Our target is a rhodanese domain-containing protein from Alexandrium: MVAFQESVKWDDGFEGLFGKEGLVLLDVRNPGEVEEKPHDDSVNVPCKMGDDPSEVMKAAIDDGKIPSDVNAPIIVFCAVGGRSARAVEALRGLGYKQVMNGGGADGVKKAKAAQP

Our starting binder is an antibody Fv, with VH and VL each numbered sequentially: VH: DVQLQESGPSLVKPSQTLSLTCSVTGDSVTSRFWSWIRKFPGNRLEYMGYVTDKGSTKYNPSLKSRISITRDTSKNQYYLDLNSVTTEDTATYYCANKSGRYWGQGTLVTVSA VL: DIVLTQSPATLSVTPGNSVSLSCRASQSVGEMLHWYQQKSHESPRLLIKFVSDLLSGIPSRFSGSGSGTDFTLSINSVETEDFGMYFCQQKGLFPWTFGGGTKLEIK

Backbone model:
Amino acid sequence: MVAFQESVKWDDGFEGLFGKEGLVLLDVRNPGEVEEKPHDDSVNVPCKMGDDPSEVMKAAIDDGKIPSDVNAPIIVFCAVGGRSARAVEALRGLGYKQVMNGGGADGVKKAKAAQP
Amino acid sequence: DVQLQESGPSLVKPSQTLSLTCSVTGDSVTSRFWSWIRKFPGNRLEYMGYVTDKGSTKYNPSLKSRISITRDTSKNQYYLDLNSVTTEDTATYYCANKSGRYWGQGTLVTVSA
Amino acid sequence: DIVLTQSPATLSVTPGNSVSLSCRASQSVGEMLHWYQQKSHESPRLLIKFVSDLLSGIPSRFSGSGSGTDFTLSINSVETEDFGMYFCQQKGLFPWTFGGGTKLEIK
Repeated sequence: MVAFQESVKWDDGFEGLFGKEGLVLLDVRNPGEVEEKPHDDSVNVPCKMGDDPSEVMKAAIDDGKIPSDVNAPIIVFCAVGGRSARAVEALRGLGYKQVMNGGGADGVKKAKAAQP
Repeated sequence: DVQLQESGPSLVKPSQTLSLTCSVTGDSVTSRFWSWIRKFPGNRLEYMGYVTDKGSTKYNPSLKSRISITRDTSKNQYYLDLNSVTTEDTATYYCANKSGRYWGQGTLVTVSA
Repeated sequence: DIVLTQSPATLSVTPGNSVSLSCRASQSVGEMLHWYQQKSHESPRLLIKFVSDLLSGIPSRFSGSGSGTDFTLSINSVETEDFGMYFCQQKGLFPWTFGGGTKLEIK
């Protein structure tokens, strides 16, 4: 039984992006974390604490994993919100206007299930 | 090493469909996003649209559903169909991957009565 | 559609001198601004992506700067192989659009 992990860092109001057309759920956990605790309907772009988040995000945009449209709504999450905060900062620096830190994968999964 | 090569007619009559083929070597057509771009006389470039690695498409609204981009994974090719052409569709047509790293040589298509 | 205005339309330069090419967007495109070179009888060649990131194999005399709406391509000490057309492209707001180009020619 895998216990619920509480988020330690997130952007208030990230839930407001649910329901927006073209919403991307961006999972920046390592592949082993995704295998252990899957998050369906998300795109995995691993972004470790030692990585340069801007370079990781640019590569993902080039590969088409992240839409290049700066108005694309994106919720970024990881295990508890730390890595995703760094990725959000990088995406905002690239000009994305609707990108928010959803915190931890468990919290995002719960928030998605709570939508109408 | 990825290489792209356009092929198709150099002359198309008004109201007909312009059909072009891009042959891809050095990579699978299913491994990247692939684009069509055209260059009009006078050096104006227009991005026409792309097809994703999953087969979804996105088209420039200026082409008003006249455009179709498809692919054939067994031949490792992707295609442009542009319906109801006019003389204003005369341009050099390029295939390219979405990132713009790899381009074909370009093929001039003239639309003339 | 986002309009990219490139200036000047033509830039005449003596090899060895440095130049700057301007690209101005009608609204913010973030950092989603890329630069291409196109020489006569060739396909476009991607030089710089994301404003300032040189592609592998591009000489270091090329550099890019700017953000949002105002972008610059700089060529330090122009060489004869640099003459040709230069286009900016934005990929921040679909449809993705190109500037009208700057022709770099020998003075």

Every structure and binding effect here is computed rather than measured.

We begin with two swaps in VL, E to K at position 31 and L to I at position 93. E31 rests against target L94 and shares a backbone hydrogen bond with it, while L93 leans on target V70. Predicted affinity following these swaps turns out higher, and this design becomes the current lead. K31 keeps the same contacts, and I93 only grazes target V70 and N71. Nothing there explains the gain, and we cannot credit either swap alone.

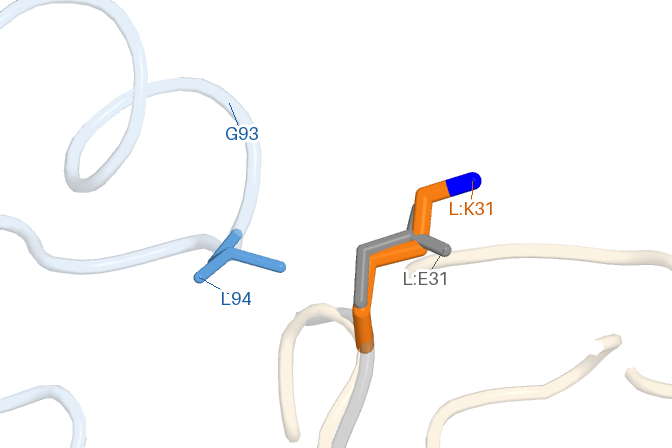
VL E to K at position 31 beside target G93 and L94, with the old side chain gray, the new one orange and target residues blue. Only one of the repeated predictions is pictured each time, with dashes for its possible hydrogen bonds; the text goes by what most predictions agree on, which may be fewer bonds.

Round two swaps S to T at VL position 28, where the serine brushes target V70 and K97. The model says this leaves the interface about as strong, so we keep the serine. The threonine brushes only K97, suggesting that an extra methyl matters little at this edge.

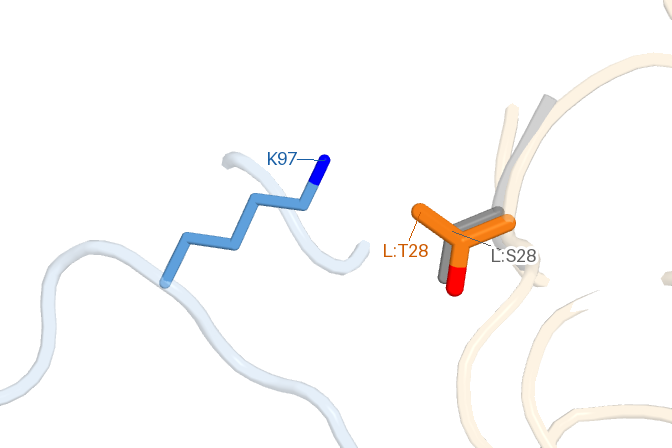
VL S to T at position 28, near target K97.

Round three swaps F to N at VL position 50, in CDR-L2. The ring lies against K58, I61 and D62 on a target helix. With asparagine in place, the binder is predicted to bind far worse. N50 keeps only K58, and VL M32 loses its packing against target V70 and Y96, although VL W96 picks up target S68. A small polar amide probably cannot cover the helix as the broad ring does.

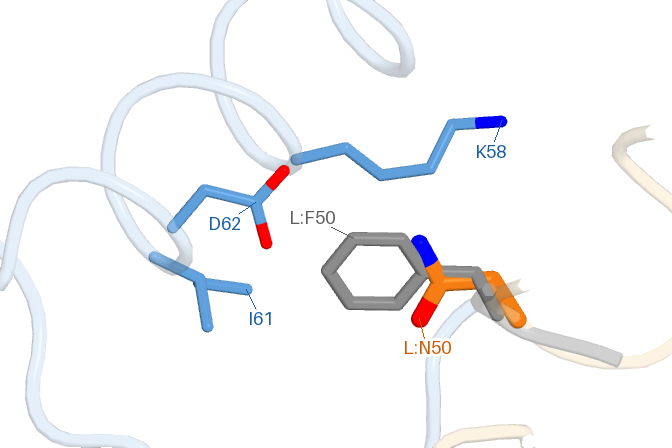
VL F to N at position 50, with target K58, I61 and D62.

Round four combines F to L at VH position 33, G to P at VL position 30 and G to L at VL position 92. F33 covers target G64, G30 skims target V70, L94 and G95, and G92 makes a backbone-to-backbone hydrogen bond with target V70. With these swaps, the modelled association seems to deteriorate sharply. The binder cannot be placed reliably, so we have no new contacts to read. Losing a glycine may cost space or flexibility, but the effects are entangled.

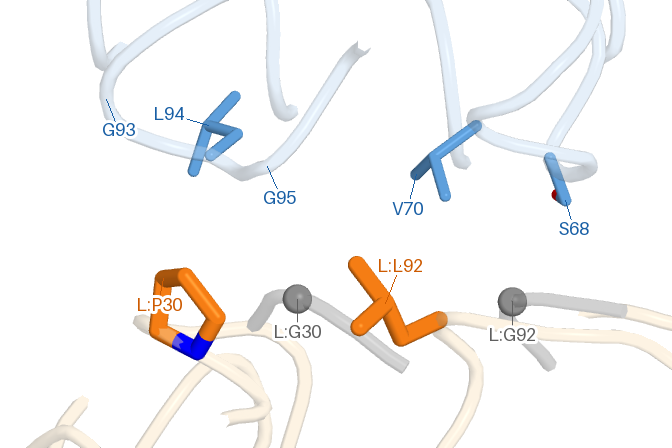
VL G to L at position 92 and G to P at position 30, with target S68, V70 and G93 through G95.

Round five swaps K to R at VL position 91, whose backbone hydrogen-bonds to target S68. What happens to predicted binding is that it roughly stays put, and so does the current lead. Arginine makes the same bond, presumably because the main chain supplies it.

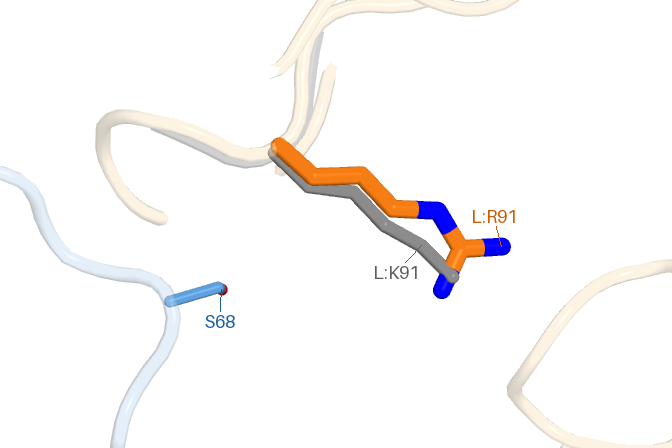
VL K to R at position 91, beside target S68.

Round six changes G to N at VL position 92 and I to Y at VL position 93. The glycine bonds to the backbone of target V70, and the isoleucine lightly touches V70 and N71. This pair greatly weakens predicted binding, leaving no dependable pose. Larger residues may keep the two backbones apart, though either swap could be responsible.

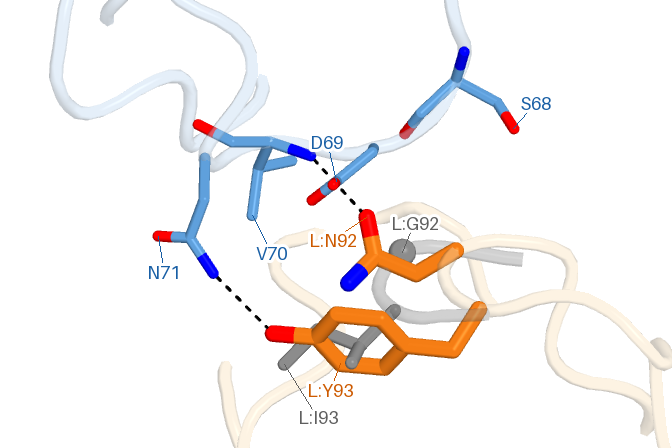
VL G to N at position 92 and I to Y at position 93, along target S68 through N71.

Round seven pairs M to I at VL position 32 with G to W at VL position 92. M32 nestles against target V70 and Y96, next to the glycine's bond with V70. Computed affinity following these swaps turns out far lower, and the binding arrangement is uncertain. The bulky tryptophan is a natural suspect, but the branched isoleucine could also fit poorly.

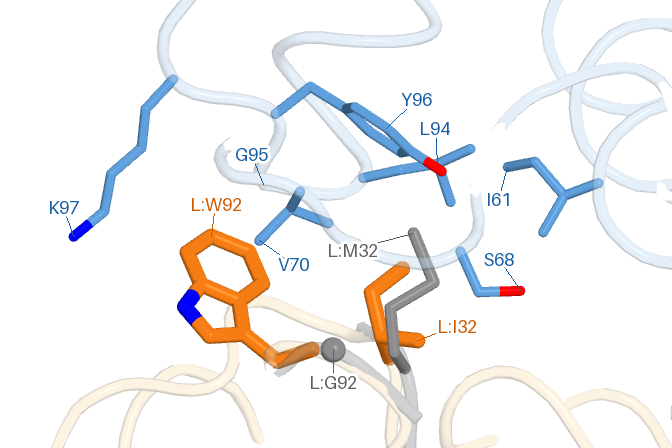
VL G to W at position 92 and M to I at position 32, among target residues including S68, V70 and Y96.

Round eight makes one swap, G to I at VL position 30, where CDR-L1 skims target V70, L94 and G95. The model says this severely weakens the interface, and it offers no trustworthy placement. So a residue with very little contact can still matter. The loop probably needs glycine's small size, or a backbone shape that glycine adopts easily.

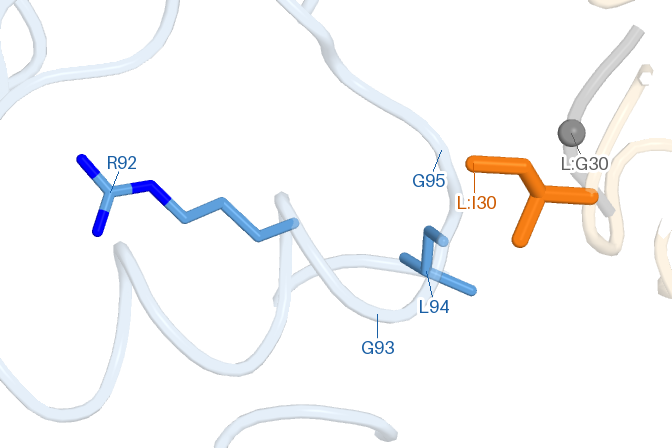
VL G to I at position 30, beside target R92 through G95.

Round nine tries G to N at that same VL position 30, plus D to S at VL position 53. D53 forms a salt bridge with target K58, but also sits near the like-charged target E55. With both in place, the binder is expected to bind far worse, and its position is unresolved. Losing the glycine could be enough, so we learn little about D53.

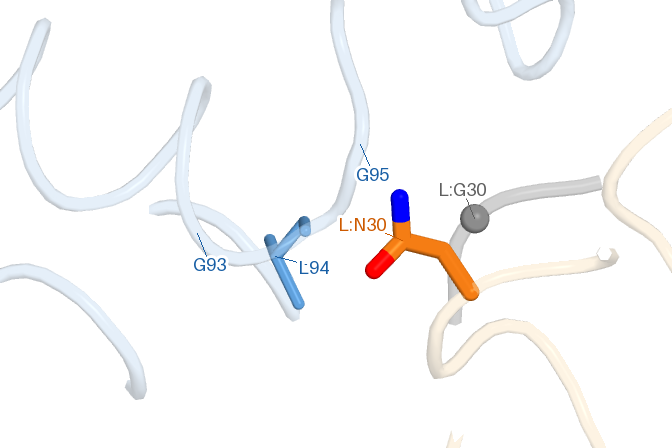
VL G to N at position 30, with target G93, L94 and G95.

Round ten swaps M to N at VL position 32, the residue against target V70 and Y96. With this swap, the computed association seems to deteriorate badly. N32 trades that packing for a hydrogen bond to the backbone of target S68. Meanwhile VL K91 loses its bond to S68, and VL W96 settles against that serine. A new polar contact apparently cannot repay the lost hydrophobic packing.

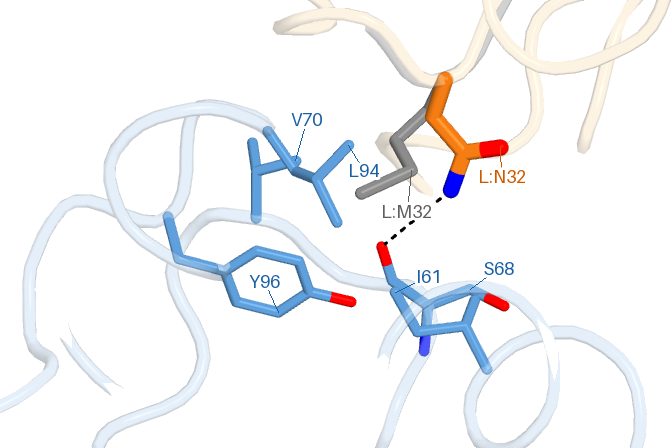
VL M to N at position 32, with target I61, S68, V70, L94 and Y96.

Round eleven brings K to W at VL position 31 and F to R at VL position 50. K31 holds target L94, and F50 spans target K58, I61 and D62. What happens to predicted binding is that it falls steeply, with no credible complex to inspect. Arginine would put positive charge near K58 and again remove the ring, although the tryphophan may contribute too.

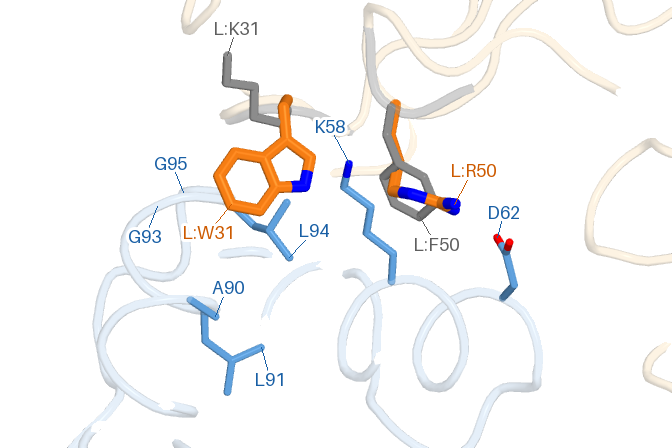
VL F to R at position 50 and K to W at position 31, laid onto the earlier design's pose near target K58, D62 and L94.

Round twelve swaps F to W at VH position 33, over target G64, and G to E at VL position 30, beside target V70, L94 and G95. Together they greatly weaken modelled binding, and no clear pose emerges. That matches every other replacement of G30, so we cannot judge the tryptophan separately.

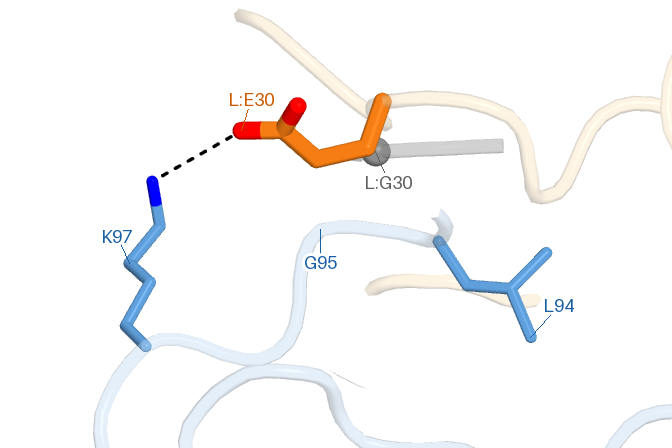
VL G to E at position 30, with target L94, G95 and K97.

Round thirteen joins K to W at VL position 31 with G to F at VL position 92. The old residues bond to the target backbone at L94 and V70, respectively. Predicted affinity following these swaps turns out much lower, with the docking left in doubt. Either ring might obstruct the close approach those bonds require.

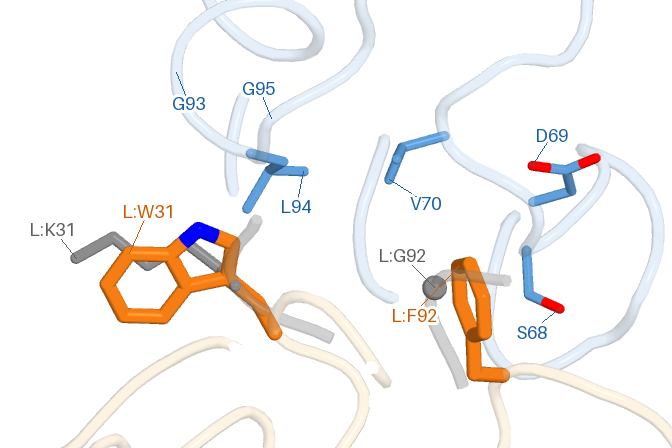
VL K to W at position 31 and G to F at position 92, near target S68, V70 and L94.

Round fourteen makes three swaps in VH: T to S at position 52, K to G at position 98 and S to A at position 99. In the current lead, K98 just grazes target I61, D62 and G64, and the others have no lasting contact. The model says the trio strengthens the interface, and all three carry forward. A99 now sits against target D62, while S52 and G98 make no steady contact. Removing the long lysine may let CDR-H3 settle closer, but no swap is tested alone.

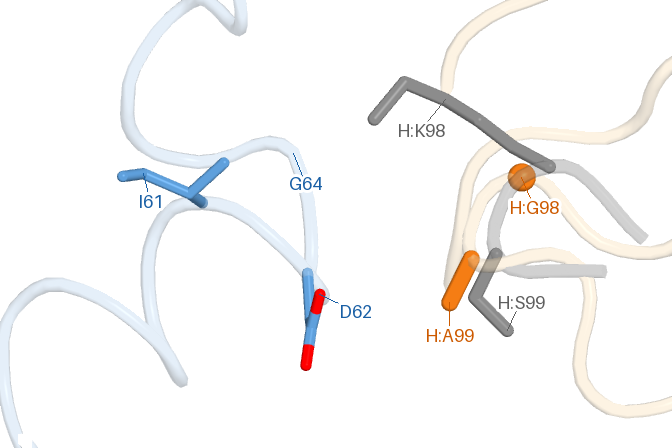
VH K to G at position 98 and S to A at position 99, with target I61, D62 and G64.

Round fifteen revisits F to L at VH position 33 and K to R at VL position 91, which meet target G64 and S68, respectively. With these in place, the binder is predicted to bind about the same, and neither is kept. L33 still covers G64 and R91 retains the backbone bond, so both seem adequate substitutes. This also points toward the glycine swaps as the trouble in round four.

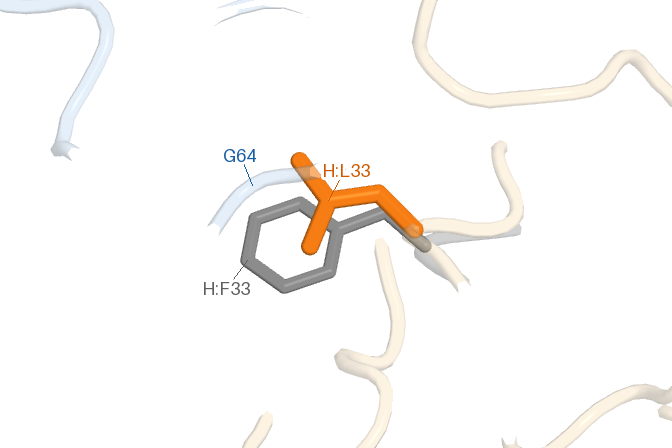
VH F to L at position 33, over target G64.

Round sixteen swaps M to L at VL position 32, against target V70 and Y96. With leucine, the modelled association seems to improve, and this becomes the current lead. L32 keeps that packing and also reaches target S68. Unlike asparagine, it stays hydrophobic, and its shape probably fills this patch more snugly than methionine.

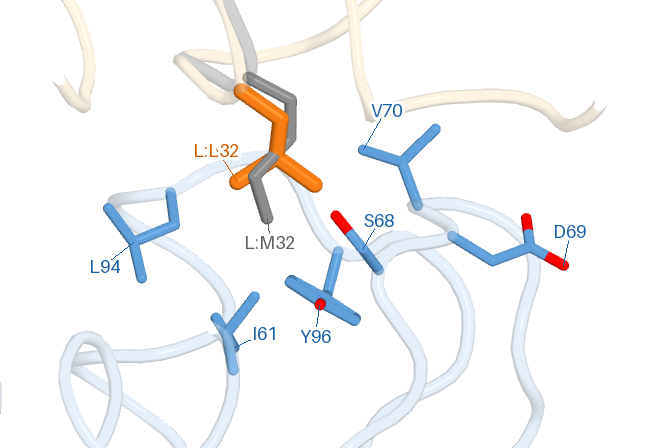
VL M to L at position 32, among target residues including S68, V70 and Y96.

That design is our best overall, predicted to bind far better than the start. It carries VH S52, G98 and A99, and VL K31, L32 and I93: VH: DVQLQESGPSLVKPSQTLSLTCSVTGDSVTSRFWSWIRKFPGNRLEYMGYVSDKGSTKYNPSLKSRISITRDTSKNQYYLDLNSVTTEDTATYYCANGAGRYWGQGTLVTVSA VL: DIVLTQSPATLSVTPGNSVSLSCRASQSVGKLLHWYQQKSHESPRLLIKFVSDLLSGIPSRFSGSGSGTDFTLSINSVETEDFGMYFCQQKGIFPWTFGGGTKLEIK

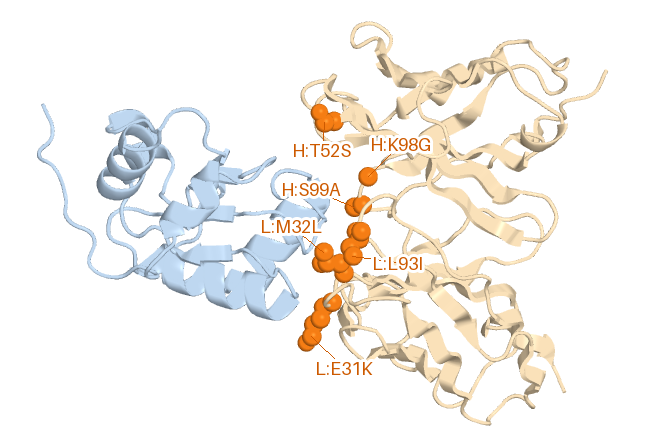
The whole final complex, with the target pale blue, the binder pale orange and side chains that differ from the start as orange spheres.

So what does this target want? The predictions favor an interface carried mostly by VL, with leucine at position 32 against target S68, V70 and Y96, and phenylalanine at position 50 across the target helix. Nearby, VL K49 and D53 form salt bridges with target D62 and K58, though neither is tested alone. VL positions 31, 91 and 92 supply backbone hydrogen bonds to target L94, S68 and V70, and VL W96 also engages S68. Lysine and arginine serve about equally at VL 91.

In VH, the predictions favor small residues at positions 98 and 99, as part of a joint change, and accept phenylalanine or leucine at position 33. They argue against polar replacements at VL 32 and 50, and leave tryptophan at VL 31 suspect. Above all, they favor keeping glycine at VL 30 and, on the evidence of combined swaps only, at VL 92.